Variants of a minibinder against a bacterial Mrr domain protein

The target was a bacterial restriction endonuclease type IV Mrr domain-containing protein.

Target sequence: MKNNESKPFRDLASFGKRMEYKIIAEMLLEDLDIYLPLVDDDAIDAVVKKPDGSFVEVQIKARSEGVQFGTAALFAAISHRPRKNYWFIFYSESMEKKWTLSSKEFIKESSQNKKPAKNEGKRTIWFNGKNTKTKKEHVKPQFEKYLTTSFDRIKNENPDT

Starting binder sequence: NPKLRKAERILEAAQGLLARVQRLYAAVTAAGSPEGIVGTLRKHIKDIKMTIADLREEIRRLQ

All structures and outcomes described here were predicted computationally, and none was tested by experiment.

1. The first variant carried T51W in the binder's second helix, where Thr51 had hydrogen-bonded to the backbone of target Arg18 and rested against Tyr21 and Lys22. Predicted binding was weaker, and the starting sequence remained the working design. The model could not place the variant with confidence, possibly because an indole was too large for a site so near the target's backbone.

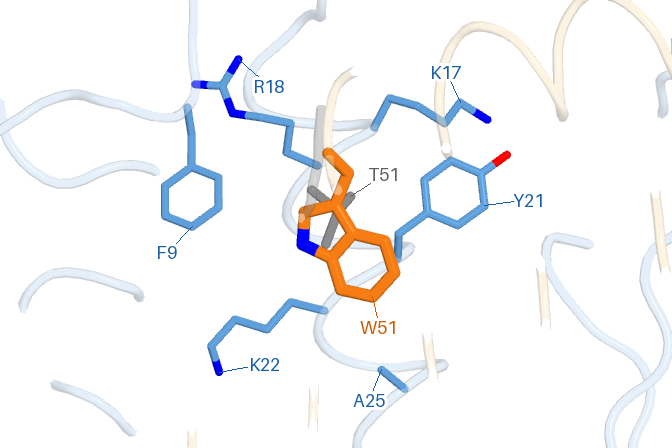
T51W beside target Arg18, Tyr21 and Lys22, with the old side chain in gray, the new one in orange and target residues in blue. The close-ups each come from a single predicted structure, whose polar contacts are dashed; some don't hold up in repeat predictions, and the text doesn't count them.

2. I48V+T51Q altered the same threonine together with binder Ile48, which had also touched target Tyr21. Predicted affinity decreased sharply, and neither edit was kept. No reliable binding arrangement emerged. Valine may have covered the tyrosine less well, or glutamine may have been too long, but their effects could not be separated.

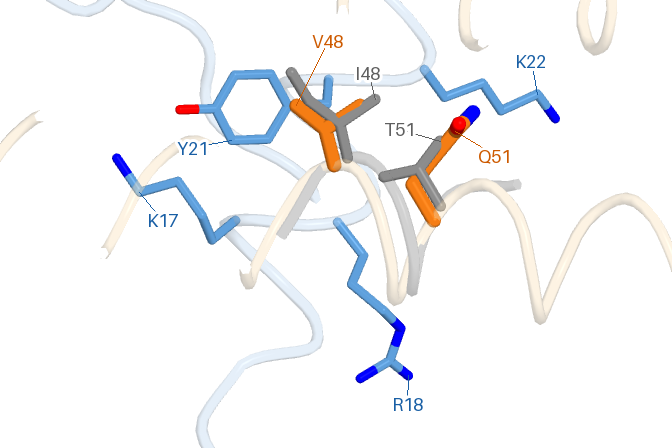
I48V+T51Q with target Lys17, Arg18, Tyr21 and Lys22.

3. A13M+D47W changed both binder helices. Ala13, in the first, had touched target Ala25 and Leu29, while Asp47, in the second, had lain against Lys17 and Tyr21. Predicted binding was improved, and this variant became the working design. Met13 additionally reached target Leu28, Trp47 kept the aspartate's partners, and binder Lys43 gained a salt bridge to target Asp40. Both new side chains plausibly buried more nonpolar surface, although neither could be credited alone.

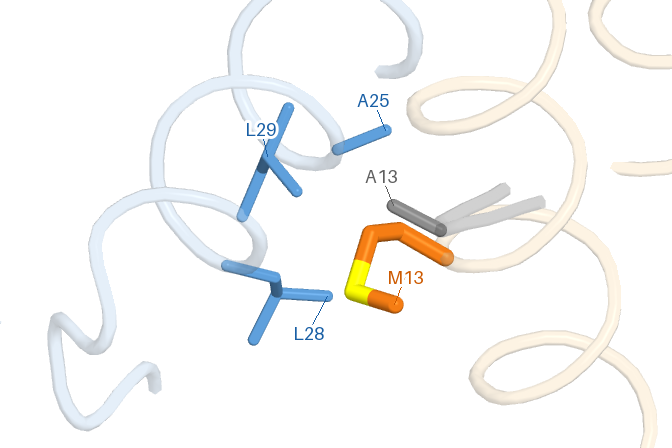
A13M among target Ala25, Leu28 and Leu29.

4. V28H replaced a valine in the binder's first helix that had no persistent contact with the target. The predicted effect was strongly positive, and the edit was carried forward. The histidine made no lasting contact either. Elsewhere, binder His44 gained contact with target Leu36, and binder Leu17 lost contact with target Tyr21. An indirect adjustment of the helices was possible, but the contacts did not explain so large a gain.

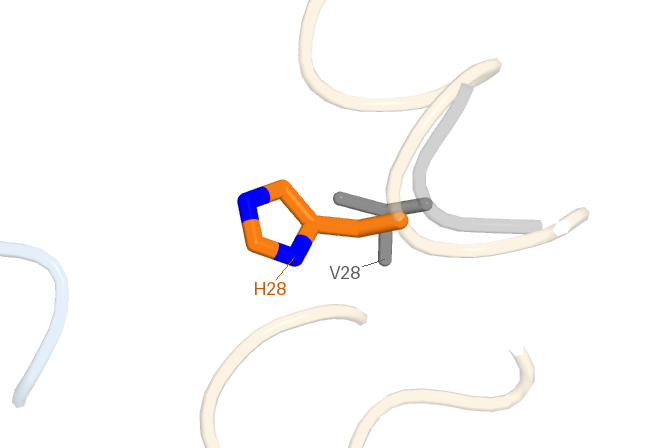
V28H, with no target residue near enough to be drawn.

5. In T40F+T51E, both binder threonines had been hydrogen-bonded to the target's backbone, Thr51 at Arg18 and Thr40 at the loop residue Leu38, against which it also packed. Predicted binding was much weaker, and the pair was discarded. The modelled placement was uncertain. Exchanging two short hydroxyl-bearing side chains for larger ones probably disrupted a close fit, though either edit could have been responsible.

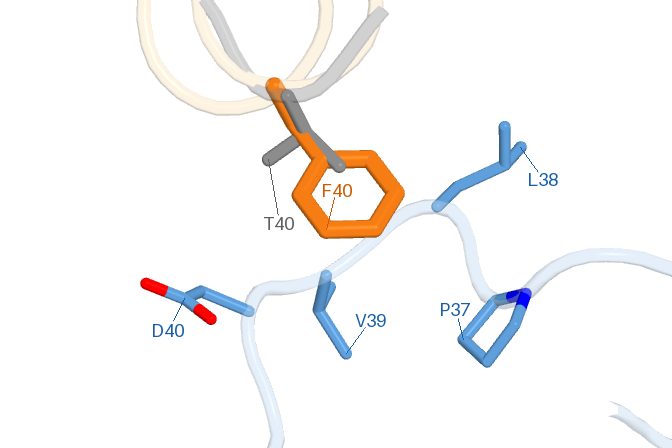
T40F beside target Pro37, Leu38, Val39 and Asp40.

6. W47A removed the binder indole that had lain against target Lys17 and Tyr21. A large decrease in predicted affinity followed, so Trp47 stayed. Alanine still touched both residues, but contacts shifted elsewhere, with losses that included the salt bridge from binder Lys3 to target Glu96. A methyl group presumably could not match the indole's broad coverage of the lysine's carbon chain and the tyrosine ring.

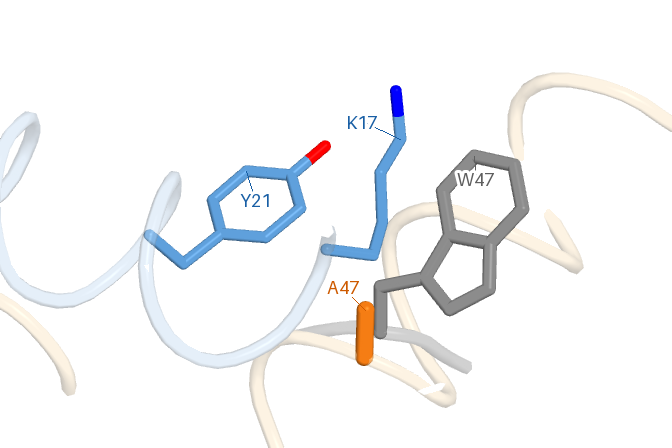
W47A with target Lys17 and Tyr21.

7. M50Q placed an amide in the second helix, where binder Met50 had touched target Ser14 and Arg18. Predicted binding was essentially unchanged, and methionine was retained. Gln50 contacted only Arg18, and binder His44 no longer packed against target Tyr21. The position therefore seemed not to depend on a nonpolar side chain.

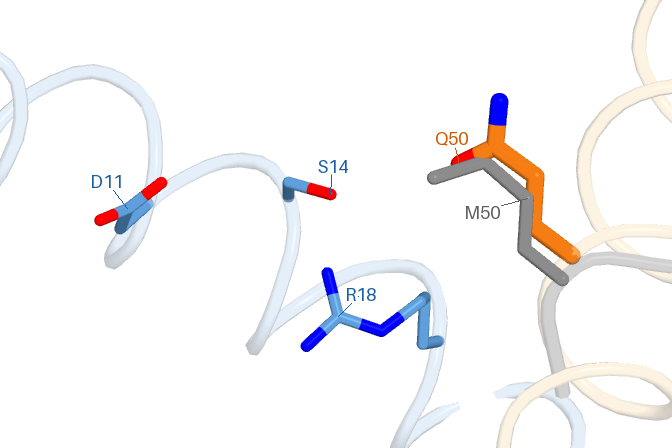
M50Q near target Asp11, Ser14 and Arg18.

8. M13L exchanged the binder methionine that had spanned target Ala25, Leu28 and Leu29. The predicted effect was strongly negative, and Met13 was kept. The variant had no dependable modelled position on the target. Since both side chains are hydrophobic, shape was the likelier cause, with branched leucine perhaps unable to follow the path of the flexible methionine.

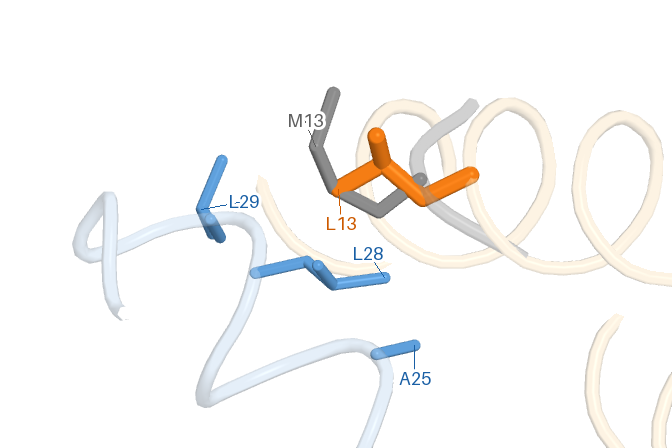
M13L with target Ala25, Leu28 and Leu29.

9. L17W+I48Y introduced an aromatic ring into each binder helix, where Leu17 had touched target Leu28 and Ile48 had touched Tyr21. Predicted binding was greatly reduced, leaving the working design as it was. Trp17 met target Ala25 and Tyr48 remained on Tyr21, but the binder shifted, and its Thr40 and Leu41 lost their hold on target Leu38. The added bulk may have levered it away from that loop.

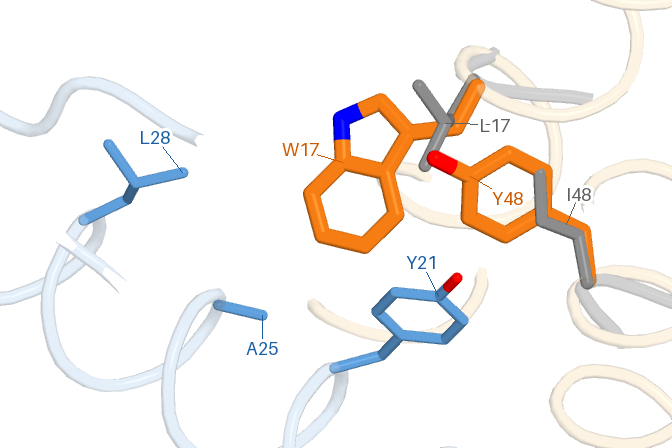
L17W+I48Y near target Tyr21, Ala25 and Leu28, with the old binder superimposed on the new pose.

10. R9K+I10V altered neighbours in the binder's first helix, of which Arg9 had contacted target Leu29 and Ile10 had contacted Glu26. The predicted effect was about neutral, and the edits were not adopted. Both contacts survived, and Val10 also touched target Ala25, suggesting that similar side chains could serve equally here.

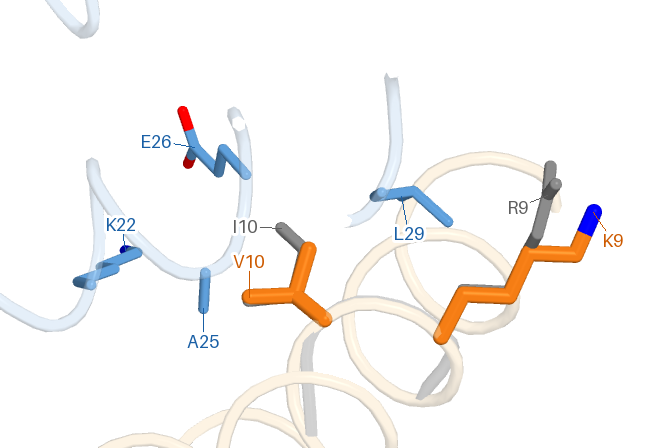
R9K+I10V beside target Ala25, Glu26 and Leu29.

11. L41W+D54W changed two sites in the binder's second helix. Leu41 had rested on target Leu38, and Asp54 had formed a salt bridge with target Arg18. Predicted affinity decreased greatly, and both edits were dropped. In a shifted pose, Trp41 had no stable partner, whereas Trp54 lay among target Phe9, Lys22, Ala25, Glu26 and Leu29. This new packing apparently did not offset losses that included the salt bridge and the hydrogen bond from binder Thr51.

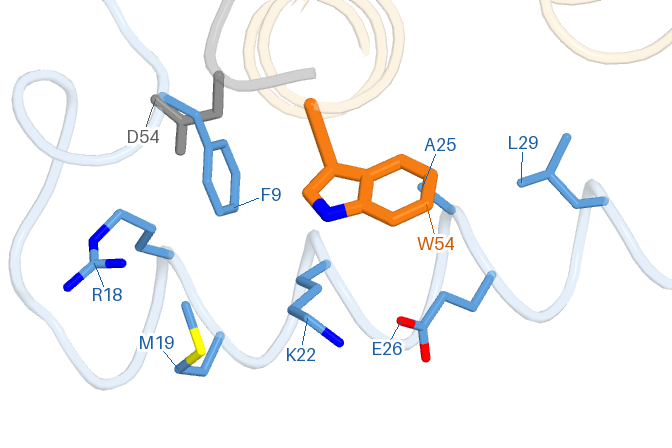
D54W among target Phe9, Arg18, Lys22, Ala25, Glu26 and Leu29.

12. T51M removed the binder hydroxyl that had bonded to the backbone of target Arg18, beside Tyr21 and Lys22. Predicted binding was far weaker, so Thr51 remained. Methionine touched all three target residues but lacked the hydrogen bond, and binder Leu55 parted from target Lys22. Together with the earlier replacements, this suggested a site suited to a short hydrogen-bond donor.

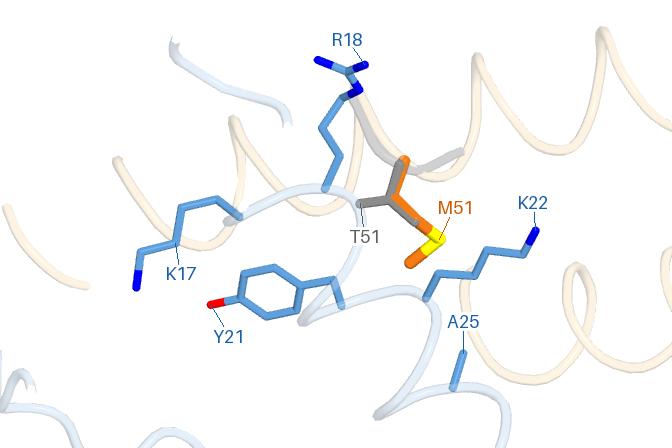
T51M against target Arg18, Tyr21 and Lys22.

13. L24Q put a polar residue in the first helix, where binder Leu24 had made no consistent target contact. Predicted affinity increased, and the edit joined the working design. Gln24 only grazed target Leu38, but binder Arg20 gained a hydrogen bond to the backbone of target Ile34. Binder Thr40 gained contact with target Val39 while losing its hydrogen bond to Leu38. The benefit may thus have come indirectly, from a resettling along this stretch of the target.

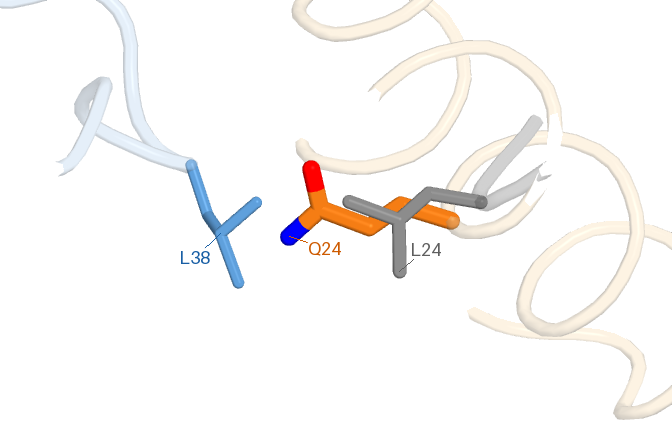
L24Q near target Leu38.

14. G36R added a long, charged side chain in the second helix, where binder Gly36 had only brushed target Leu38. Predicted binding was about the same, and glycine was kept. Arginine likewise scarcely reached Leu38, although binder Thr40 recovered its hydrogen bond to that residue's backbone. The position was probably too peripheral to contribute much.

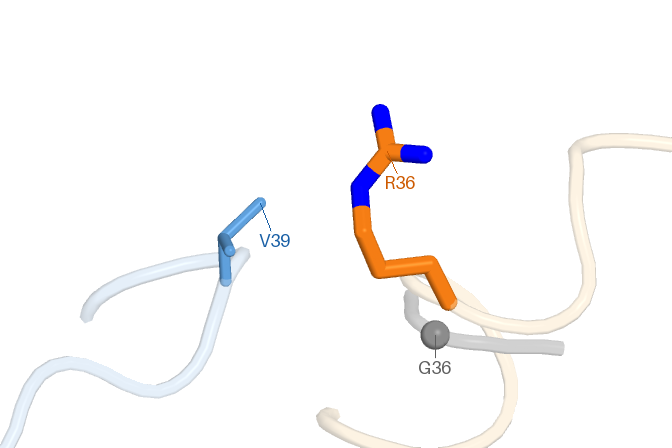
G36R near target Val39.

15. K43G removed the second-helix lysine that had paired with target Asp40. There was no appreciable change in predicted affinity, and the working design kept Lys43. Glycine made no sustained target contact, so the salt bridge appeared dispensable, as ion pairs exposed to water often are.

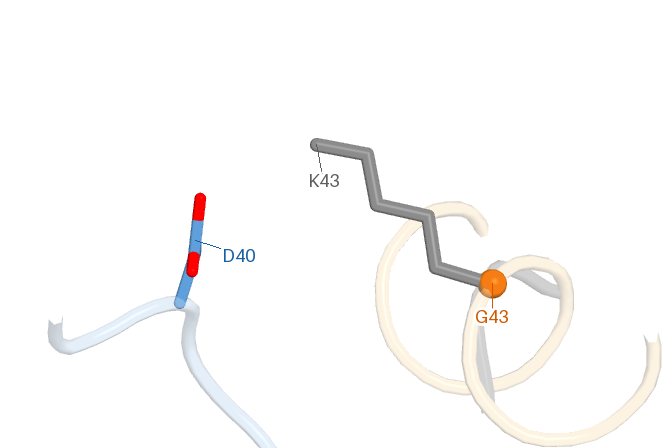
K43G with target Asp40.

16. M13W enlarged the binder side chain that had covered target Ala25, Leu28 and Leu29. Predicted binding was much reduced, and the edit was rejected. Tryptophan kept both leucines but lost Ala25, and binder His44 ceased to pack against target Tyr21. Like leucine, the rigid indole seemed to fit this patch less well than methionine's unbranched chain.

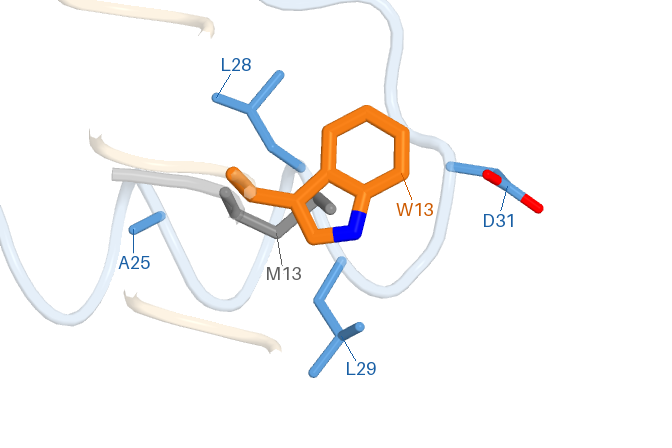
M13W beside target Ala25, Leu28, Leu29 and Asp31.

The best design overall carried A13M+L24Q+V28H+D47W. Its predicted binding was far stronger than that of the starting design, and its interface was modelled with confidence.

Final binder sequence: NPKLRKAERILEMAQGLLARVQRQYAAHTAAGSPEGIVGTLRKHIKWIKMTIADLREEIRRLQ

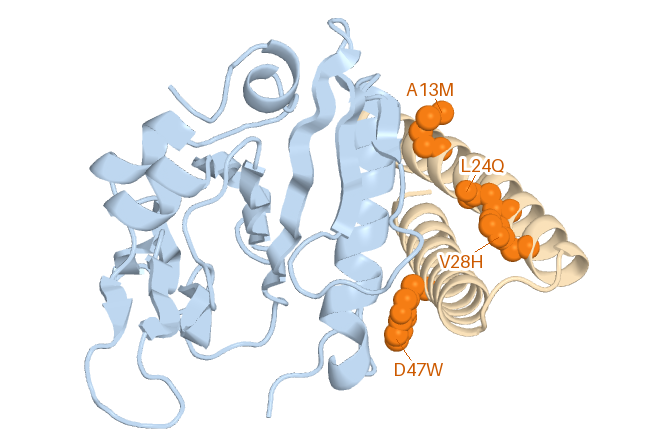
The final complex, with the target in pale blue, the binder in pale orange and side chains that differ from the start as orange spheres.

Taken together, the predictions favored a binder that covered the target helix from Lys17 to Leu29 while holding the loop around Leu38. The clearest preferences on the binder were a flexible, unbranched methionine at 13, a broad aromatic at 47 and a short hydrogen-bonding threonine at 51. Binder His44 and Ile48 at target Tyr21, Thr40 and Leu41 at the loop, and Asp54 at target Arg18 supported this arrangement, although none was edited alone. Histidine at binder position 28 and glutamine at 24 were favored despite little direct contact, while positions 9, 10, 36, 43 and 50 tolerated the edits tried. The predictions argued against enlarging Thr51, truncating Trp47, putting branched or aromatic residues in place of Met13, and introducing the bulky pairs at 17 and 48 or at 41 and 54 that displaced the binder.